# Single replacements in a nanobody designed against NodN

The target is nodulation protein NodN from Pseudomonadota.

Target sequence: MGMDMKSKIGKPLGTSRWFDVEQALVTQFSASTLDNDPMHLDPEWAKANTPFGGTVAAGFWTTSMLITMSHDIGFIDAFGESEGGAWYALNYGFNHMRLITPVPVGKRIRAHMGLRDFEDRGDGKFLLTIDVEVEIEGEAKPALVAEWLAMIVRS

Starting nanobody (both chains are numbered sequentially, without an antibody scheme): QWQLVESGGGLVQAGGSLRLSCTASGFTYFRPFDAWYRQTAGNEREWVAFIRLDGSIYYAKSVKGRFTISRDNAKNTVYLQMNSLKPEDTAVYYCATRTLYSDIDDLDHWGQGTPVTVSS

Modelled complex:
Amino acid sequence: MGMDMKSKIGKPLGTSRWFDVEQALVTQFSASTLDNDPMHLDPEWAKANTPFGGTVAAGFWTTSMLITMSHDIGFIDAFGESEGGAWYALNYGFNHMRLITPVPVGKRIRAHMGLRDFEDRGDGKFLLTIDVEVEIEGEAKPALVAEWLAMIVRS
Amino acid sequence: QWQLVESGGGLVQAGGSLRLSCTASGFTYFRPFDAWYRQTAGNEREWVAFIRLDGSIYYAKSVKGRFTISRDNAKNTVYLQMNSLKPEDTAVYYCATRTLYSDIDDLDHWGQGTPVTVSS
């Protein structure tokens, strides 16, 4: 008996552990996306030229962290593995997403996730609609809020 | 049909104390963020204290050491104990919460506000 996702509709899926926002990771993301904005790369430039006091993570880096934060919470793996067969998950986009607050490098982030909806699409395909808030340690405003779509395919 | 109901505001002399309460009802989702904000005339609301789901607590510098936020989960109530009040603490105080049903146009849910006046 696997996780009963229908019973979780409207309920929390969980909260991830804290993740450090490290300059090295932010810099590697900028390199990978060909984004040379000094706001993400150069702490002295950012301190002198922005109100942030240092570099900030690219918004899409923060968004990309939803994947590892969802696995840390564990609901994707628990549902995918519930029947013992092969499975995989696809990032299926967002109904809505808003980047609210830039994340300073050196802060920690974590995600709070809840299940908005669950749909059996047939042929072993299941669509999860996930409510997301990404918290910045010590900050009232979130980094990101979203309705995130994940498709789980089980054989 | 959710509600946030604030109480405890009023007039107090400088150096005095007040305790604000905020009782939540009608929320069908868990709330990872409960806060107190305040607003003075002509200014935007500013957060004063907030408490996270795991019990982590944060204060604005202007109130740290004088104000204490607490939460009674059984009563769905958040409190703000305000000690050593100063005239500059005069404001309308609002409780706020956030659910994972965030409205992109309005991230927080707000109470009606409770006025606090600190006289010299």

All structures and outcomes described here are computed, and none rests on a binding measurement.

(1) F50A is made in the starting nanobody, the first reference (the best design so far). Phe50, in CDR2, lies against the target loop formed by Gly138, Glu139 and Ala140. Predicted binding is far weaker, and the variant cannot be placed on NodN with confidence. A methyl group probably covers too little of a loop that the flat ring spans.

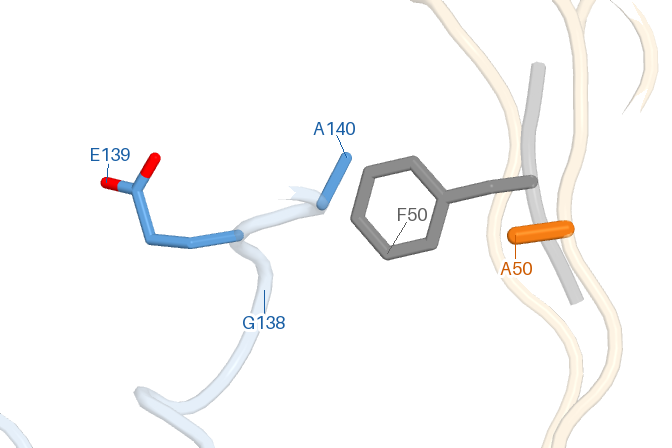
The F50A site, with the old side chain in gray, the new one in orange and target residues Gly138, Glu139 and Ala140 in blue. These views use one predicted model apiece and draw its polar contacts as dashes; the text counts only contacts that most of the models share.

(2) R52N replaces a CDR2 arginine that forms salt bridges with target Glu133 and Glu135. Predicted binding is essentially unchanged, and the reference keeps Arg52. Asn52 hydrogen bonds to Glu135, while binder Leu53 gains contact with target His112 and binder Arg98 with Glu133. These adjustments may offset the lost charge pairs.

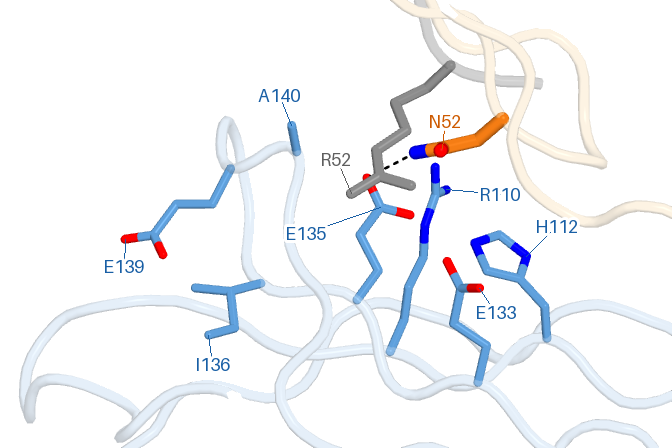
R52N beside target Arg110, His112, Glu133 and Glu135.

(3) F33W enlarges a CDR1 ring that rests on target Ala140. The variant underperforms severely in silico and yields no reliable complex. The space next to Ala140 may be unable to accommodate the larger indole.

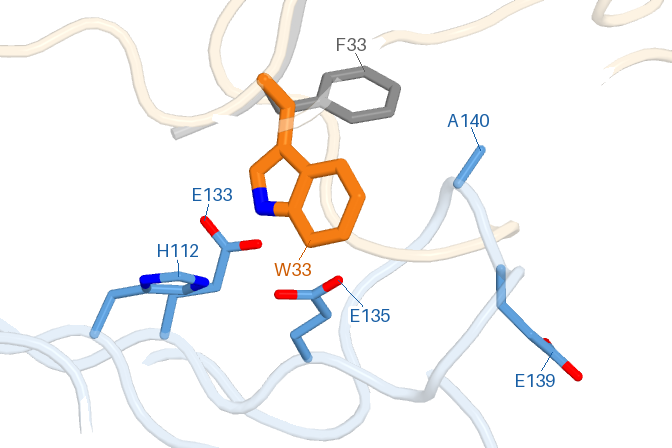
F33W laid onto the reference pose, near target Glu133, Glu135 and Ala140.

(4) L107F puts an aromatic ring in place of a CDR3 leucine that contacts target Ile100 and Val145. The replacement is expected to reduce affinity sharply. No dependable binding mode emerges, which suggests that this hydrophobic patch suits a branched aliphatic group better than a rigid ring.

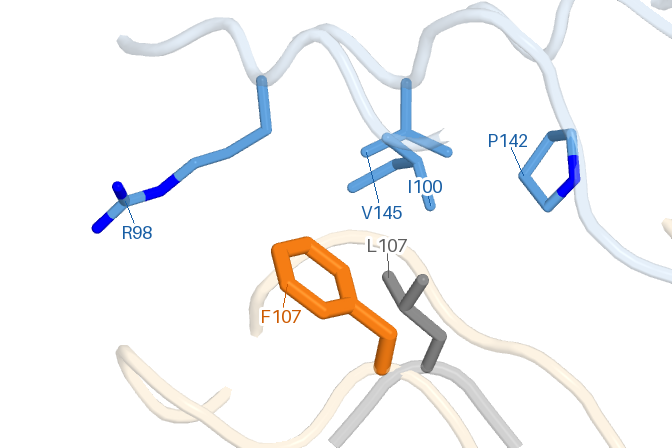
L107F with target Arg98, Ile100, Pro142 and Val145.

(5) L53Y alters a CDR2 residue that only grazes target Thr15. It is predicted to impair binding greatly, leaving the nanobody's placement uncertain. The leucine's marginal contact does not explain so large an effect.

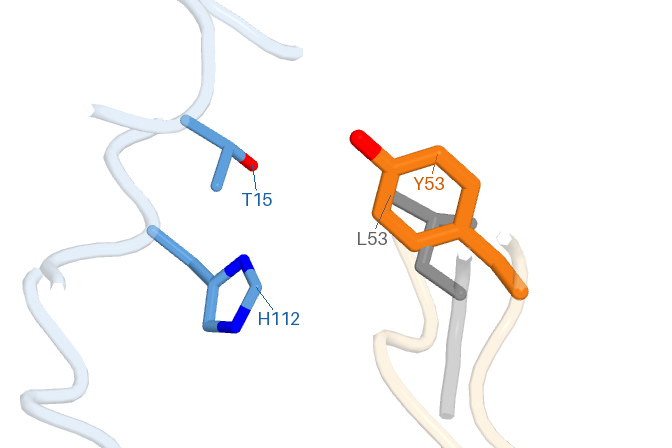
L53Y superimposed on the reference pose, beside target Thr15 and His112.

(6) Y101L exchanges a CDR3 tyrosine that makes glancing contact with target Arg116 and Asp131. The variant performs about as well as the reference in silico and is not retained. Leu101 brushes the same two residues, so neither side chain seems to contribute much at this charged site.

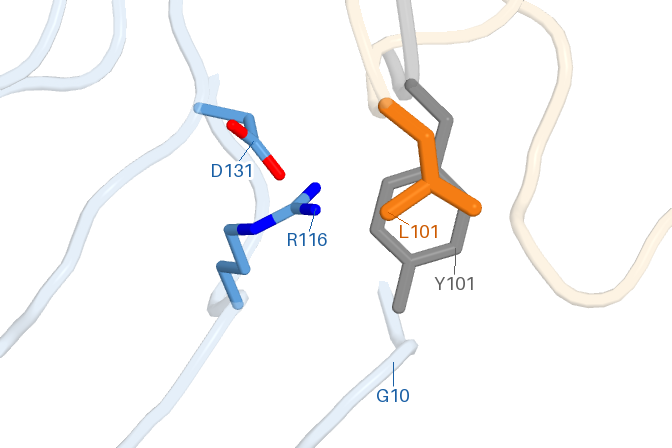
Y101L near target Gly10, Arg116 and Asp131.

(7) Y101R places a positive charge at the same position, where the tyrosine skims target Arg116 and Asp131. Predicted binding is stronger, and this variant becomes the reference. Arg101 lies against Arg116 despite their like charges. Arginine side chains can associate when an acidic group is nearby, and Asp131 may serve that purpose, although this model shows no salt bridge from Arg101 to it.

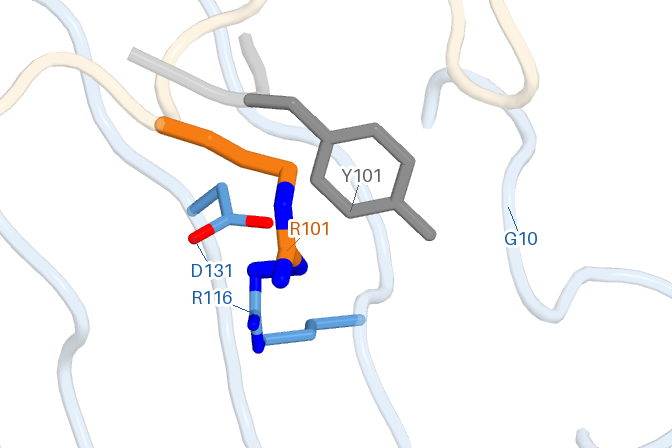
Y101R near target Gly10, Arg116 and Asp131.

(8) R98I removes the binder's CDR3 Arg98, which lies along target Glu133, forms a salt bridge with it and hydrogen bonds to the backbone of Ala140. A large drop in affinity is expected, and modelling gives no trustworthy complex. Isoleucine can supply neither polar interaction and probably leaves the acidic center of the site less well compensated.

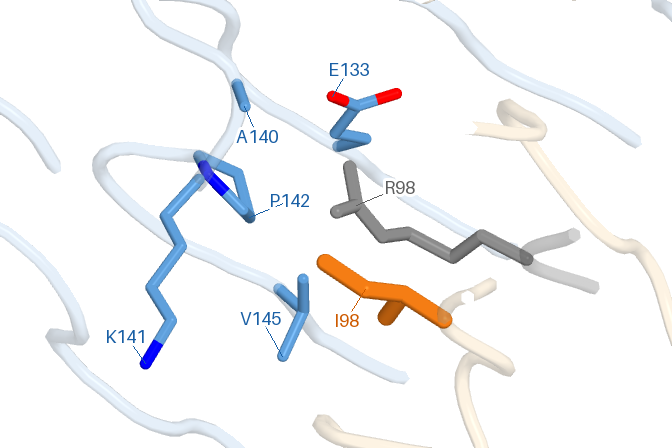
R98I among target Glu133, Ala140, Lys141, Pro142 and Val145.

(9) L107F is now made in the reference carrying Y101R, where Leu107 touches target Ile100, Pro142 and Val145. The variant underperforms in silico. Phe107 keeps Ile100 and Pro142 but loses Val145. Contacts also shift elsewhere: binder Tyr29, Tyr58 and Ile104 gain target Gly114, Glu137 and His96, respectively, while binder Leu53 leaves target Pro12. As in variant 4, the ring appears to fit the patch poorly, here perhaps nudging the whole nanobody.

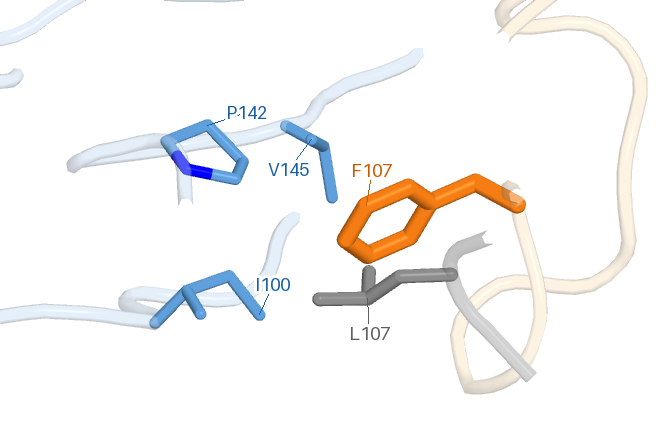
L107F with target Ile100, Pro142 and Val145.

(10) D54E adds a methylene group to the CDR2 aspartate that pairs with target Arg110. The replacement is predicted to impair binding. Glu54 retains the salt bridge, so the contacts do not account for the loss. One possibility is that the longer, more flexible side chain costs more to hold in place.

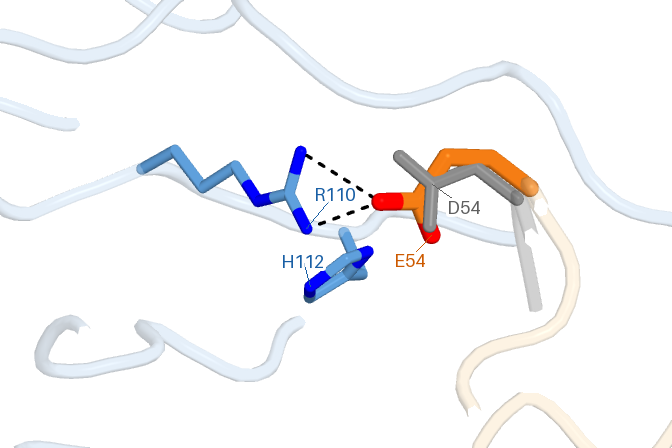
D54E beside target Arg110 and His112.

(11) F50R introduces a long, basic side chain where Phe50 covers target Gly138, Glu139 and Ala140. Predicted binding is much weaker, with no well-defined arrangement of the two proteins. Although Glu139 offers a potential charge partner, a flexible arginine apparently cannot substitute for a ring lying on the loop.

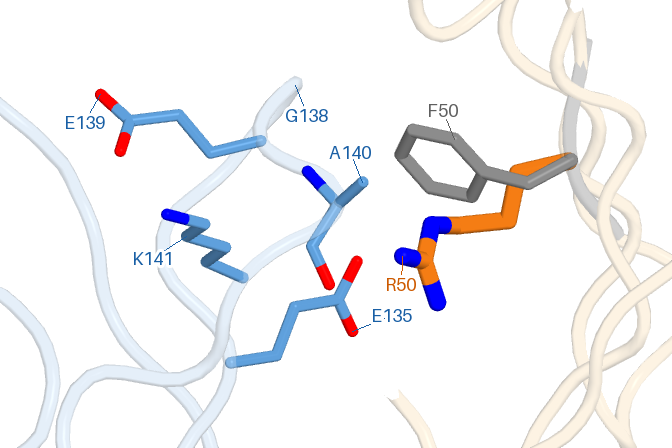
F50R laid onto the reference pose, with target Glu135 and Gly138 through Lys141.

(12) F33I swaps the ring that meets target Ala140 for a smaller, β-branched side chain. This is expected to reduce affinity greatly, and the complex is no longer modelled with confidence. Taken with F33W, the result suggests that the position depends on the size and shape of phenylalanine, and that hydrophobicity alone is insufficient.

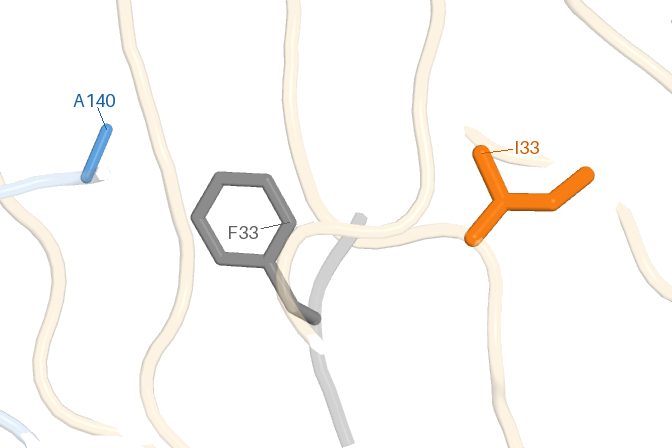
F33I overlaid on the reference pose, next to target Ala140.

(13) F30W enlarges a CDR1 residue that sits against target Lys11, Pro12 and Gly114. In silico, the variant underperforms by a wide margin and has no convincing docked position. The indole may be too bulky to lie against this surface without displacing CDR1.

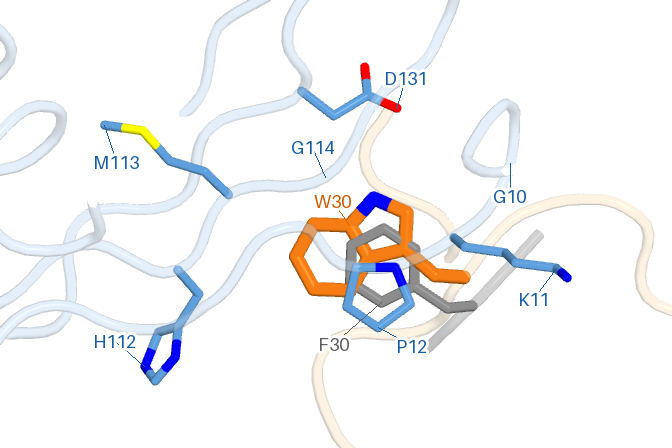
F30W facing target Gly10 through Pro12 and His112 through Gly114.

(14) P32I replaces a CDR1 proline that only just reaches target His112 and Glu133. It is predicted to improve binding, and the reference now carries P32I+Y101R. Ile32 rests against Glu133. Binder Leu100 gains contact with target His112 and binder Ile104 with target His96, while binder Leu53 loses target Pro12. The larger side chain plausibly fills space beside the aliphatic part of Glu133, and release of the proline's backbone constraint may also help.

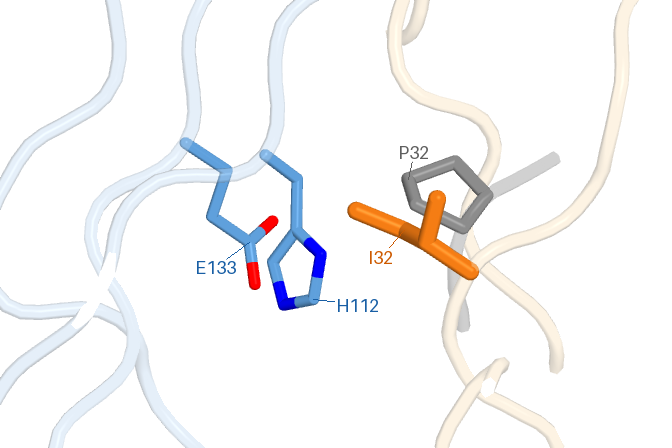
P32I beside target His112 and Glu133.

(15) D105Y replaces a CDR3 aspartate that forms a salt bridge with the target's Arg98. Expected affinity stays about level, so the reference is unchanged. Tyr105 lies against that arginine, which also gains a backbone hydrogen bond with binder Ile104. The new interactions seem to be worth roughly as much as the ion pair.

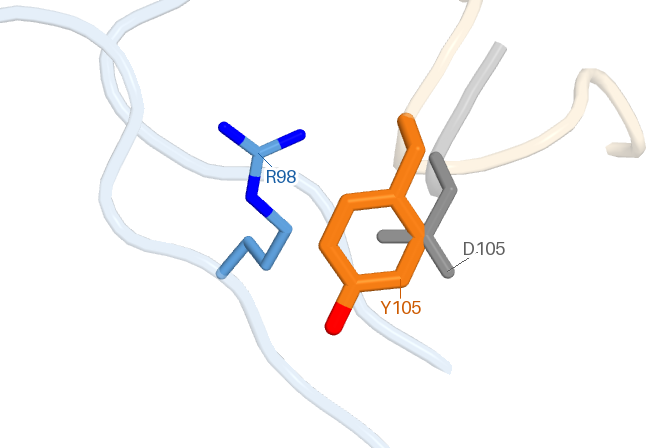
D105Y next to target Arg98.

(16) F30A trims away the ring that contacts target Lys11, Pro12 and Gly114. Predicted binding hardly changes, and the replacement is not carried forward. Ala30 makes only faint contact with Pro12, and binder Tyr29 loses its hydrogen bond to target Asp131. Alongside F30W, this implies that excess bulk at position 30 matters more than the contacts the ring provides.

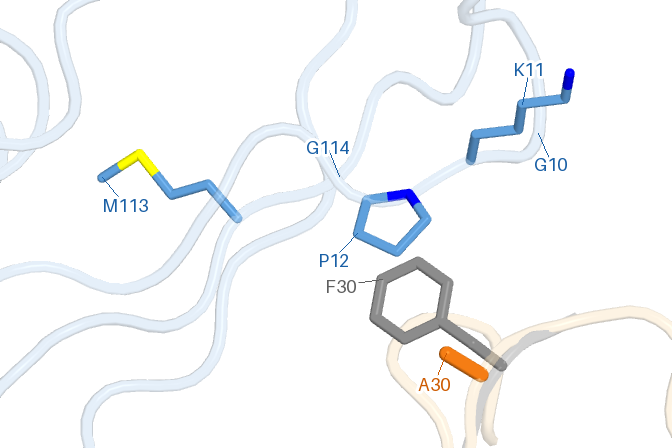
F30A with target Lys11, Pro12 and Gly114.

(17) F50H substitutes a smaller, more polar ring for the phenylalanine on target Gly138, Glu139 and Ala140. The variant roughly matches the reference in silico, and Phe50 stays. His50 keeps only the Glu139 contact. Given the large predicted losses with alanine and arginine, a flat aromatic ring is probably the feature that matters here.

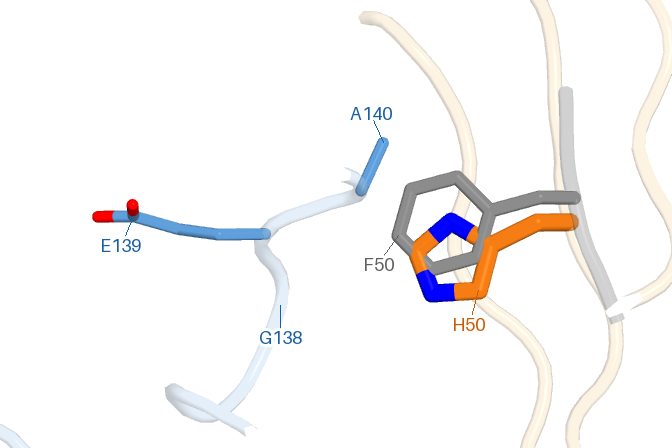
F50H against target Gly138, Glu139 and Ala140.

The best design overall is P32I+Y101R. Its predicted binding is far stronger than that of the starting nanobody, and its interface is modelled with moderate confidence. In this model, binder Arg101 forms a salt bridge with target Asp131 while still lying against target Arg116.

Final sequence: QWQLVESGGGLVQAGGSLRLSCTASGFTYFRIFDAWYRQTAGNEREWVAFIRLDGSIYYAKSVKGRFTISRDNAKNTVYLQMNSLKPEDTAVYYCATRTLRSDIDDLDHWGQGTPVTVSS

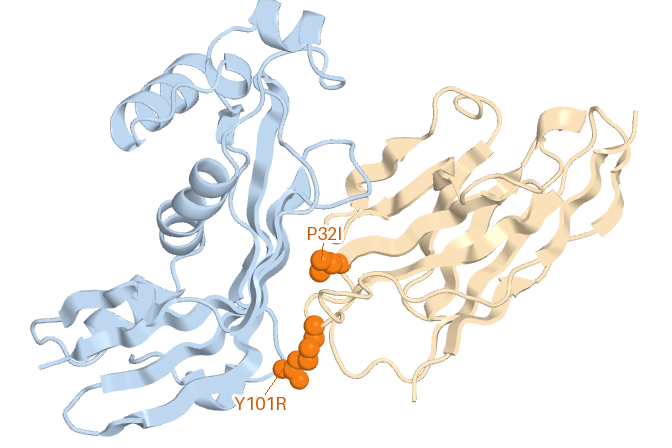
The whole final complex, with NodN in pale blue, the nanobody in pale orange and the side chains introduced by P32I+Y101R as orange spheres.

The predictions favor a binder that surrounds the target's Gly138 to Ala140 loop with aromatic side chains of the appropriate size. Binder position 33 favors phenylalanine over both tryptophan and isoleucine, and position 50 accepts phenylalanine or histidine. Binder Trp47 and Tyr58 also line this loop but are not varied. Elsewhere, aliphatic side chains are preferred: isoleucine at position 32 against target Glu133, and leucine at position 107 on target Ile100, Pro142 and Val145.

Among the binder's charged residues, the models favor Arg98 for target Glu133 and the Ala140 backbone, the short Asp54 for target Arg110, and Arg101 beside target Arg116 and Asp131. The salt bridges of binder Arg52 and Asp105 can each be traded for other contacts at little predicted cost, and the ring at position 30 is dispensable. The predictions argue against added bulk at positions 30, 33, 53 and 107, a longer acid at 54, loss of the ring at 33 or 50, and an aliphatic residue in place of binder Arg98.